# Mutations at the interface of a minibinder with a Bacillus YopX domain protein

The surface covered by the binder on its target, a YopX protein domain-containing protein from Bacillus, comprised a short helix, several strands and a loop near the C-terminus.

Target sequence: MNIVIRYVFKHRATGNIEIKKYSIGQLEERVSKKLSPCFDSDEYELVERNLYTGREDVKDNSIYQGDVILDLIKNQIGIICYDRHQANFKVVPISMYLANAGNGGWTGYHLRSTVPLEVVGNIYQSPLKGEEQ

Starting sequence of the 65-residue minibinder: NPREFQLRVIENTAPGLNERLFRIFIRSIKDFLREQGMFPAILEFLEENGFSESEIEFLKEVARQ

Modelled complex:
């Protein structure tokens, strides 16, 4: 499995989100290559590390922890979560995600290769504040 | 503050959805919104961020159920 980590940075003053993706290979080569200045900036806070799930959506977009997806069979919106107890990625229906107050694990279904999904966003970035107008 | 977190997730999600997906989204979380008393906050967000009258009216309709 190719290991890729999506780093989510938040600008402390504005709340703007910067997303930076690195494979393990890229991280291991950091002496010879520069990582994003967000790692060293006092202006940015690293707020999350998202694992790449190893899967793509129907449009060939890579699927990460924290992505908002549409399940095209169930016609339902969910969040991609990693369940540490079962050691797998799950699609967590958005209502179950919102109800999770940190008192339980993730209630949802396994992220399976046979289910067509579409990435429609992520929980960290607002489209209203991004470069995509 | 868990309620603030949930509001942020909703505010980050809703603008990326077309109207069909927006309606699916609102229907899927309506019981949560009602239970938490969040309909006024979501309505304000929609009105302040240029959502269509159709989308705003749909939220109001769901809130009345």
């Amino acid at each position: 499995m190719n290991i890729v980590i999506r780093y989510v940075f938040k600008h402390r003053a504005t709340g703007n989100i910067e997303i930076k993706k690195y494979s393990i290979g890229q991280l291991e080569e950091r002496v010879s290559k520069k990582l994003s200045p967000c790692f060293d900036s006092d202006e940015y806070e690293l707020v999350e590390r998202n694992l790449y799930t190893g899967r793509e959506d129907v449009k060939d977009n890579s699927i990460y922890q924290g992505d908002v997806i549409l399940d095209l069979i169930k016609n339902q919106i969910g969040i991609i979560c990693y369940d540490r107890h079962q050691a797998n990625f799950k699609v967590v229906p958005i209502s179950m995600y919102l109800a999770n107050a940190g008192n339980g694990g993730w209630t949802g279904y396994h992220l399976r290769s046979t289910v067509p999904l579409e990435v429609v966003g992520n929980i960290y970035q607002s489209p209203l504040k991004g470069e995509e107008q | 503050n868990p309620r603030e977190f949930q509001l942020r997730v909703i505010e980050n999600t809703a603008p990326g959805l077309n109207e069909r997906l927006f309606r699916i989204f609102i229907r899927s979380i309506k019981d949560f919104l009602r239970e938490q008393g969040m309909f006024p906050a979501i309505l304000e967000f929609l009105e302040e961020n240029g959502f269509s009258e159709s989308e705003i009216e749909f939220l109001k309709e769901v809130a009345r159920q």

All structures and changes in binding were computed, and none was measured. Each mutant was made from, and compared with, the best design up to that point, termed the reference.

## The binder's first helix

R8Q was predicted to be a large regression from the reference, the starting design. Binder Arg8 had lain near the like-charged target Lys10, yet the neutral glutamine mutant could not be placed reliably on the target. Relieving repulsion might have been expected to help, so the contacts did not explain the loss.

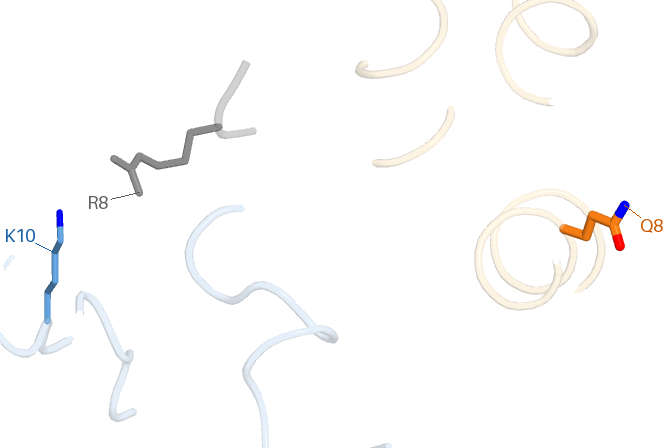
R8Q overlaid on the reference pose near target Lys10, with the old side chain gray, the new one orange and the target residue blue. The close-ups each come from a single predicted structure, whose polar contacts are dashed; the discussion ignores those that don't recur across predictions.

For I10V with N12F, the computed verdict was far worse. Binder Ile10 had rested on target Leu98, while Asn12 had hydrogen-bonded to the backbone of target Ile123 and lain against Ile123, Gln125 and Ser126. No dependable binding mode emerged. Phenylalanine cannot form that bond and valine has less reach, so either mutation may have contributed.

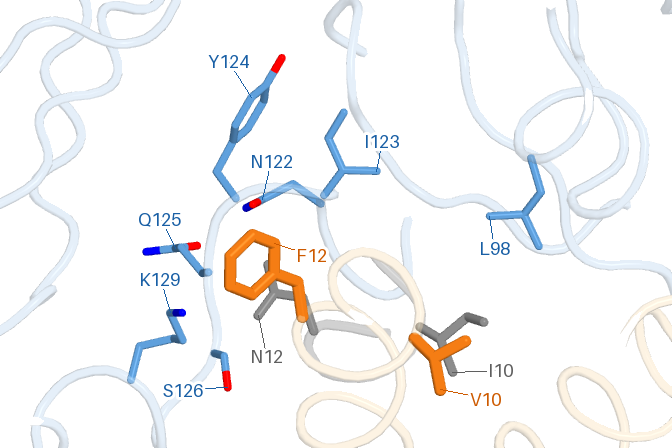
I10V and N12F with target Leu98, Asn122 to Ser126, and Lys129.

The binder was next modified by N12Q, and its predicted affinity fell. Glutamine retained the amide that had bonded to target Ile123, but the mutant's placement was uncertain. One extra methylene probably put the amide out of register with the target backbone.

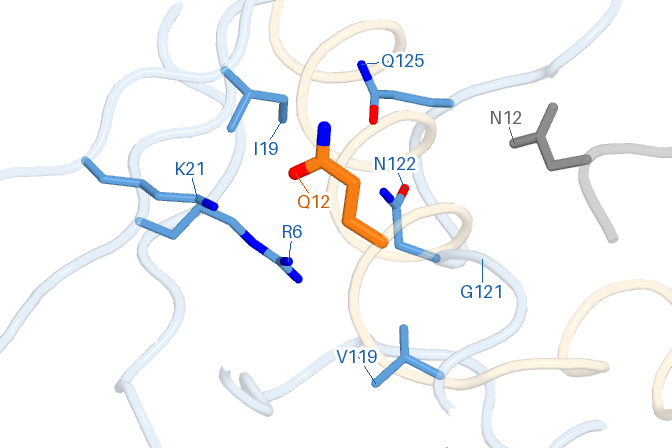
N12Q overlaid on the reference pose, with target residues including Val119, Gly121, Asn122 and Gln125.

When the binder carried R8S, its predicted affinity dropped sharply. Serine, like glutamine, removed the charge beside target Lys10 and gave no well-defined complex. Arginine may have stabilized the binder's own helix, although the interface offered no evidence for this.

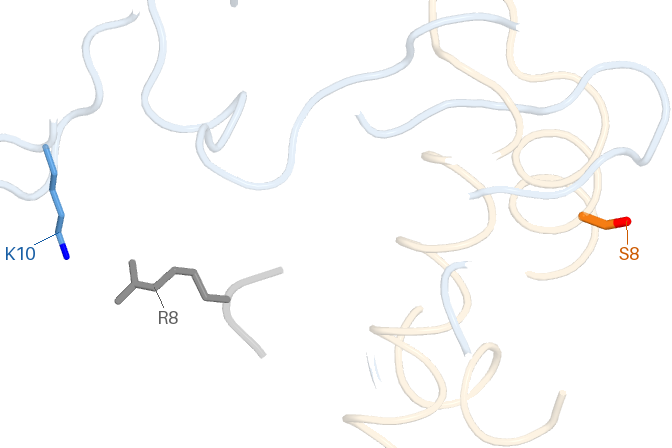
R8S overlaid on the reference pose near target Lys10.

The modelled interaction between the target and the T13V mutant benefited greatly. Threonine and valine both contacted target Val68, and binder Phe5 gained contacts with target Ala101 and Gly102. Valine has nearly the shape of threonine, with a methyl replacing the hydroxyl, so it probably avoided the cost of burying a polar group against a nonpolar one. This mutant became the reference.

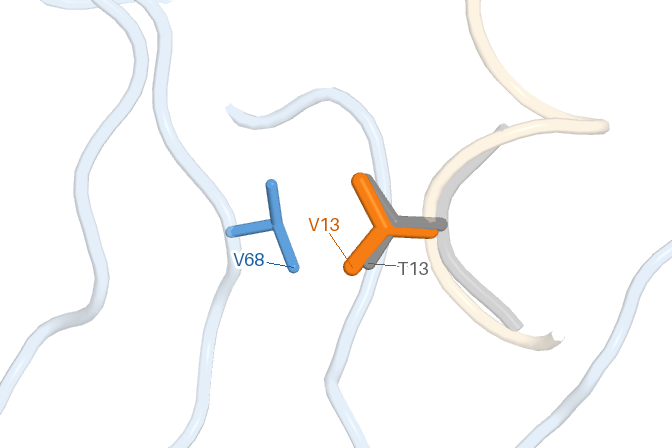
T13V beside target Val68.

P2M with Q6M marked a predicted step back from the reference. Binder Met2 packed against target Ala101, which proline had only grazed. Met6, however, lost the hydrogen bond from Gln6 to the backbone of target Leu98 and scarcely reached that residue. Binder Phe5 gained contact with Leu98 as Ile10 lost it. The added nonpolar contact apparently did not repay these losses.

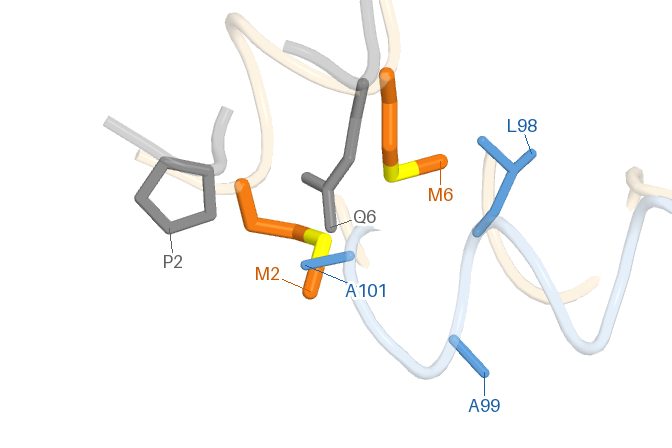
P2M and Q6M with target Leu98, Ala99 and Ala101.

## The paired helices and their connecting loop

For N12H with F25Y, the prediction was much worse. In the reference, binder Asn12 bonded to the backbone of target Ile123, Tyr124 and Ser126, and binder Phe25 lay on target Ile77 and Ile94. The mutant found no convincing position. The imidazole may have fitted the target loop poorly, or the tyrosine hydroxyl may have been unwelcome among the isoleucines.

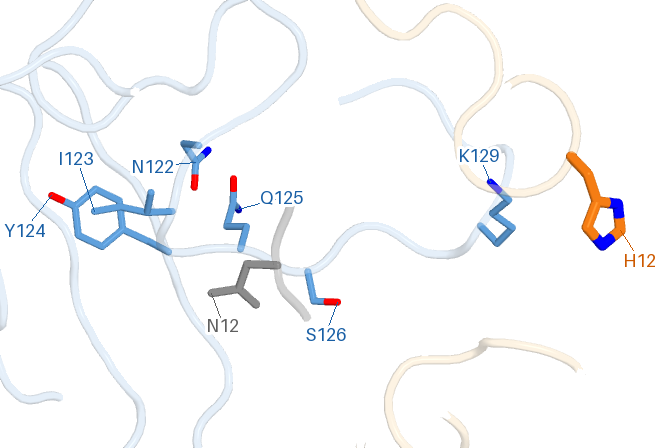
N12H overlaid on the reference pose, with target Asn122 to Ser126 and Lys129.

With Q6I and L17V introduced, predicted affinity fell steeply. Binder Ile6 contacted target Leu98 but could not keep glutamine's hydrogen bond. Binder Leu17 had touched target Ile77 and Val120 and formed a backbone hydrogen bond with Lys129, whereas Val17 held no lasting contact. The binder shifted, and its Phe5 left target Ala101 and Gly102 for Ile94, Ile123 and Pro127. Either original residue may have helped to fix the orientation.

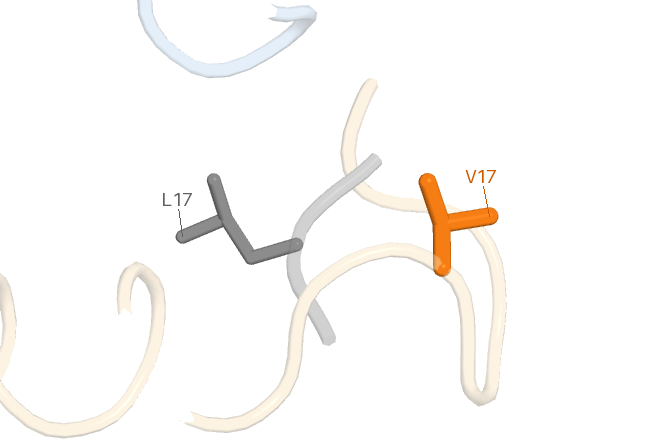
L17V with the earlier binder overlaid on the new pose and no target residue near enough to be drawn.

Once the binder carried G16I and L21V, its expected affinity declined. Binder Ile16 packed against target Gly121 and Pro127, where glycine had made little contact. Val21 only brushed target Leu70, on which leucine had rested. Binder Ile24 gained target Asn75 and Gln76, but binder Leu17, Arg20 and Ile29 lost contacts with target Ile77, Asn75 and Ser95, respectively. More bulk at one site and less at the other may have tilted the second helix.

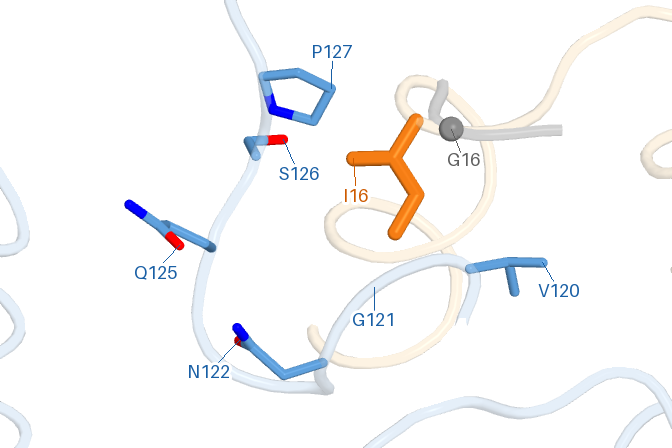
G16I with target residues including Val120, Gly121 and Pro127.

The computed interaction of the target with the E11Y and V13A double mutant was essentially unaffected, and the reference was kept. Binder Tyr11 preserved the backbone hydrogen bond with target Ser126, and binder Ala13 still met target Val68. This suggested that nonpolar character mattered more than size at position 13, although the two mutations could have offset each other.

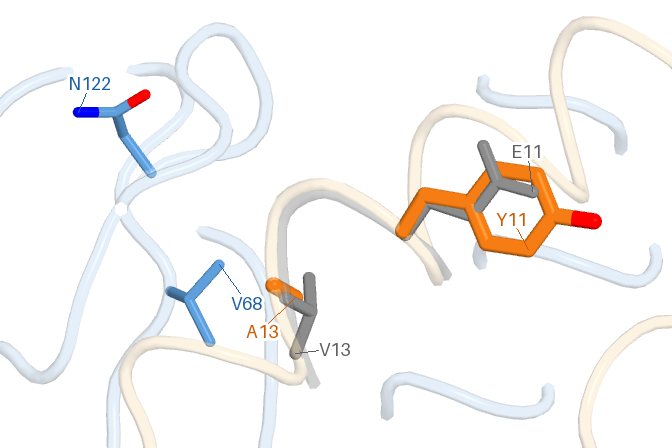
E11Y and V13A with target Val68 and Asn122.

I10L with N12Y was modelled as a major regression from the reference. Binder Leu10 kept little of isoleucine's contact with target Leu98. Tyr12 still lay against target Ile123, Gln125 and Ser126, but without asparagine's hydrogen bonds. Among other rearrangements, binder Pro15 and Leu17 lost target Pro127 and Ile77, respectively. Packing alone seemed a poor substitute for bonding to this target loop, although I10L may have shared responsibility.

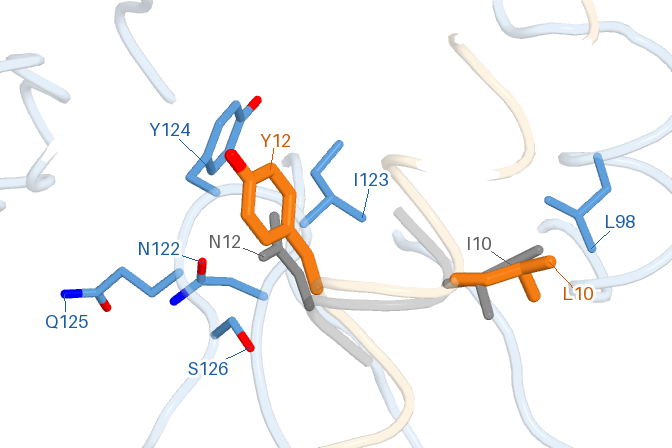
I10L and N12Y with target Leu98 and Asn122 to Ser126.

## The target's strands and adjoining helix

For L21K with S28Q, the computed verdict was better, and both mutations joined T13V in the reference. Binder Lys21 retained leucine's contact with target Leu70, added Val120 and formed a salt bridge with Glu118. Lysine suits such a site because its methylenes can cover nonpolar surface while its amine reaches a carboxylate.

Binder Ser28 had hardly reached target Ile94 and Ser95, whereas the longer Gln28 lay against Gln76, Ile77 and Ile94 and hydrogen-bonded to the Ile77 backbone. Target Asn75 gained contact with binder Ile24 and lost its bond with binder Arg20. Neither mutation was tested alone, so the gain could not be apportioned.

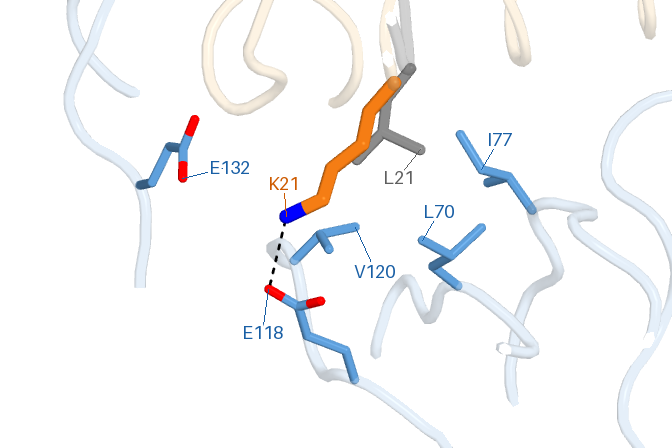
L21K with target Leu70, Ile77, Glu118, Val120 and Glu132.

The binder was then altered by V9W, and its predicted affinity fell markedly. Binder Val9 had contacted target Tyr97 and Leu98, and tryptophan additionally reached Ile79, Ile94 and Ile123. However, binder Glu11 lost its backbone bond with target Ser126, and binder Asn12 lost its packing against target Ile123 and Gln125. The indole probably wedged the first helix away from the target loop.

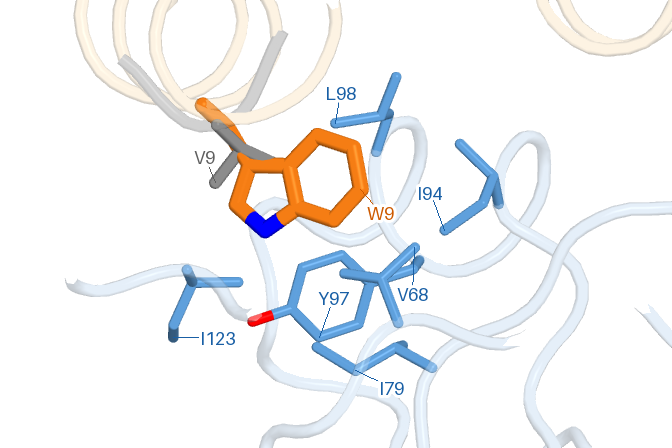
V9W with target Val68, Ile79, Ile94, Tyr97, Leu98 and Ile123.

When the binder bore Q28F, its modelled affinity was far lower. Phenylalanine could not reproduce the bond from binder Gln28 to the backbone of target Ile77, and no reliable complex was obtained. The rigid ring may also have been too bulky beside target Gln76 and Ile94.

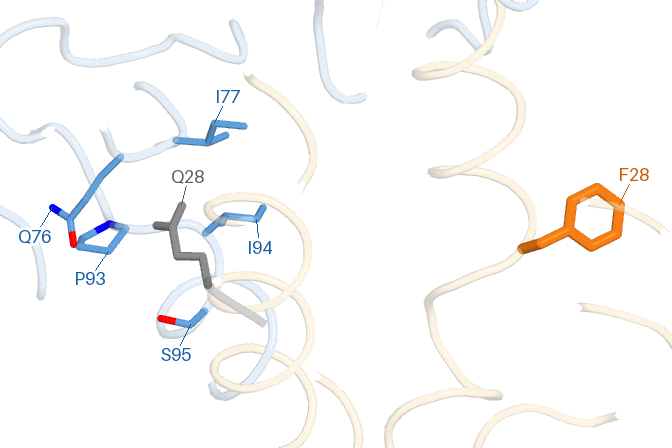
Q28F overlaid on the reference pose, with target Gln76, Ile77 and Pro93 to Ser95.

The predicted interaction between the target and the N12H and Q28Y double mutant suffered severely. Binder Asn12 and Gln28 had both bonded to the target backbone, and with rings in their places the binding mode was unresolved. This agreed with earlier mutants at both positions, without separating their effects.

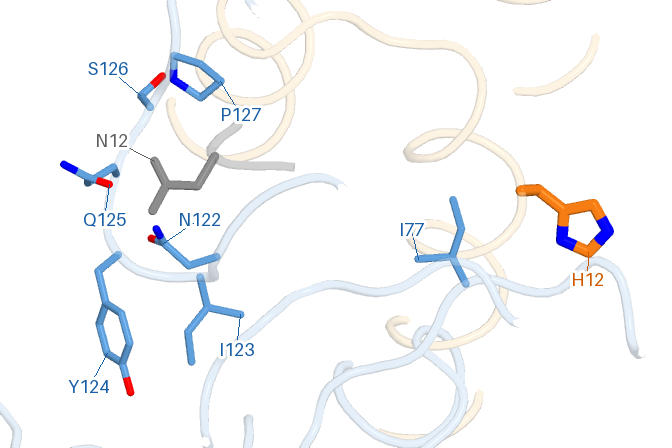
N12H overlaid on the reference pose, with target Ile77 and Asn122 to Pro127.

I29Y with E55Y was computed to be a large step down from the reference. Binder Ile29 had rested on target Ile94, Ser95 and Leu98. Tyr29 exchanged Leu98 for Pro93 and bonded to the backbone of target Ile77 and Ile94. Binder Tyr55 gave up glutamate's salt bridge with target Lys129 and found no stable partner. Binder Phe5 also lost target Ala101 and Gly102, and binder Val9 lost target Tyr97. These losses apparently outweighed the new hydrogen bonds.

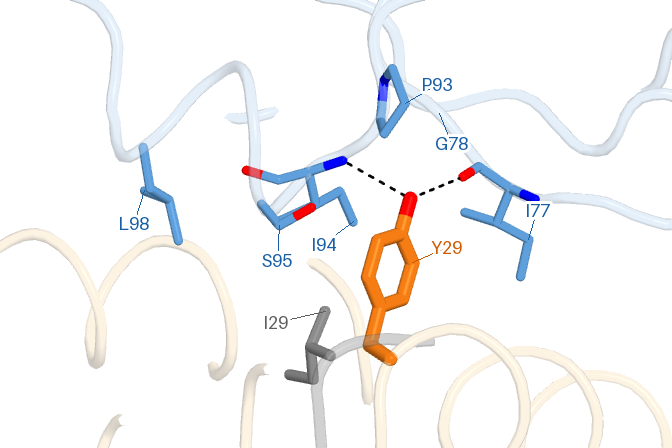
I29Y with target Ile77, Gly78, Pro93 to Ser95, and Leu98.

## The interface as a whole

The best design carried T13V, L21K and S28Q. It was predicted to bind far better than the starting design, and its interface was modelled with confidence.

Final sequence: NPREFQLRVIENVAPGLNERKFRIFIRQIKDFLREQGMFPAILEFLEENGFSESEIEFLKEVARQ

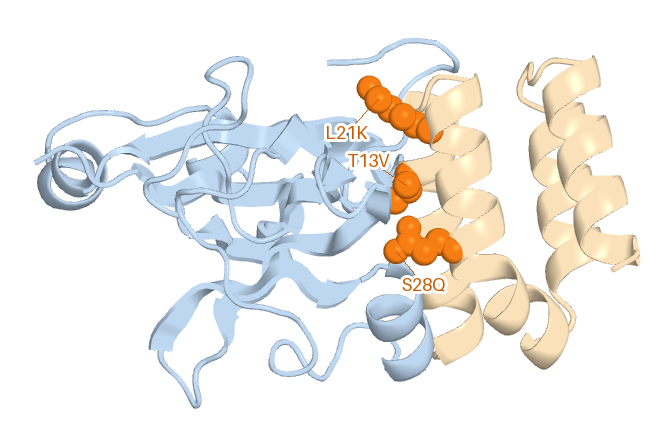
The final complex, with the target pale blue, the binder pale orange and the side chains changed by T13V, L21K and S28Q as orange spheres.

The predictions favored a nonpolar core of closely fitting side chains. Binder Phe5, Val9, Ile10, Ile29 and Phe32 covered the target helix around Tyr97 and Leu98, while binder Leu17 and Phe25 covered target Ile77. Binder position 13 was best served by a small nonpolar residue facing target Val68.

Around this core, the favored designs offered amides to the target backbone: binder Gln6 to Leu98, Asn12 to Ile123 and Ser126, and Gln28 to Ile77. The best design also paired binder Lys21 with target Glu118 and binder Glu55 with target Lys129, and it kept Arg8, whose role remained unexplained. The predictions disfavored replacing binder Arg8 or Asn12 and placing large rings at positions 9 or 28. Less certainly, because the mutations came in pairs, they also disfavored losing the amide at position 6, shortening residues 17 or 21, and introducing tyrosine at 29 or 55.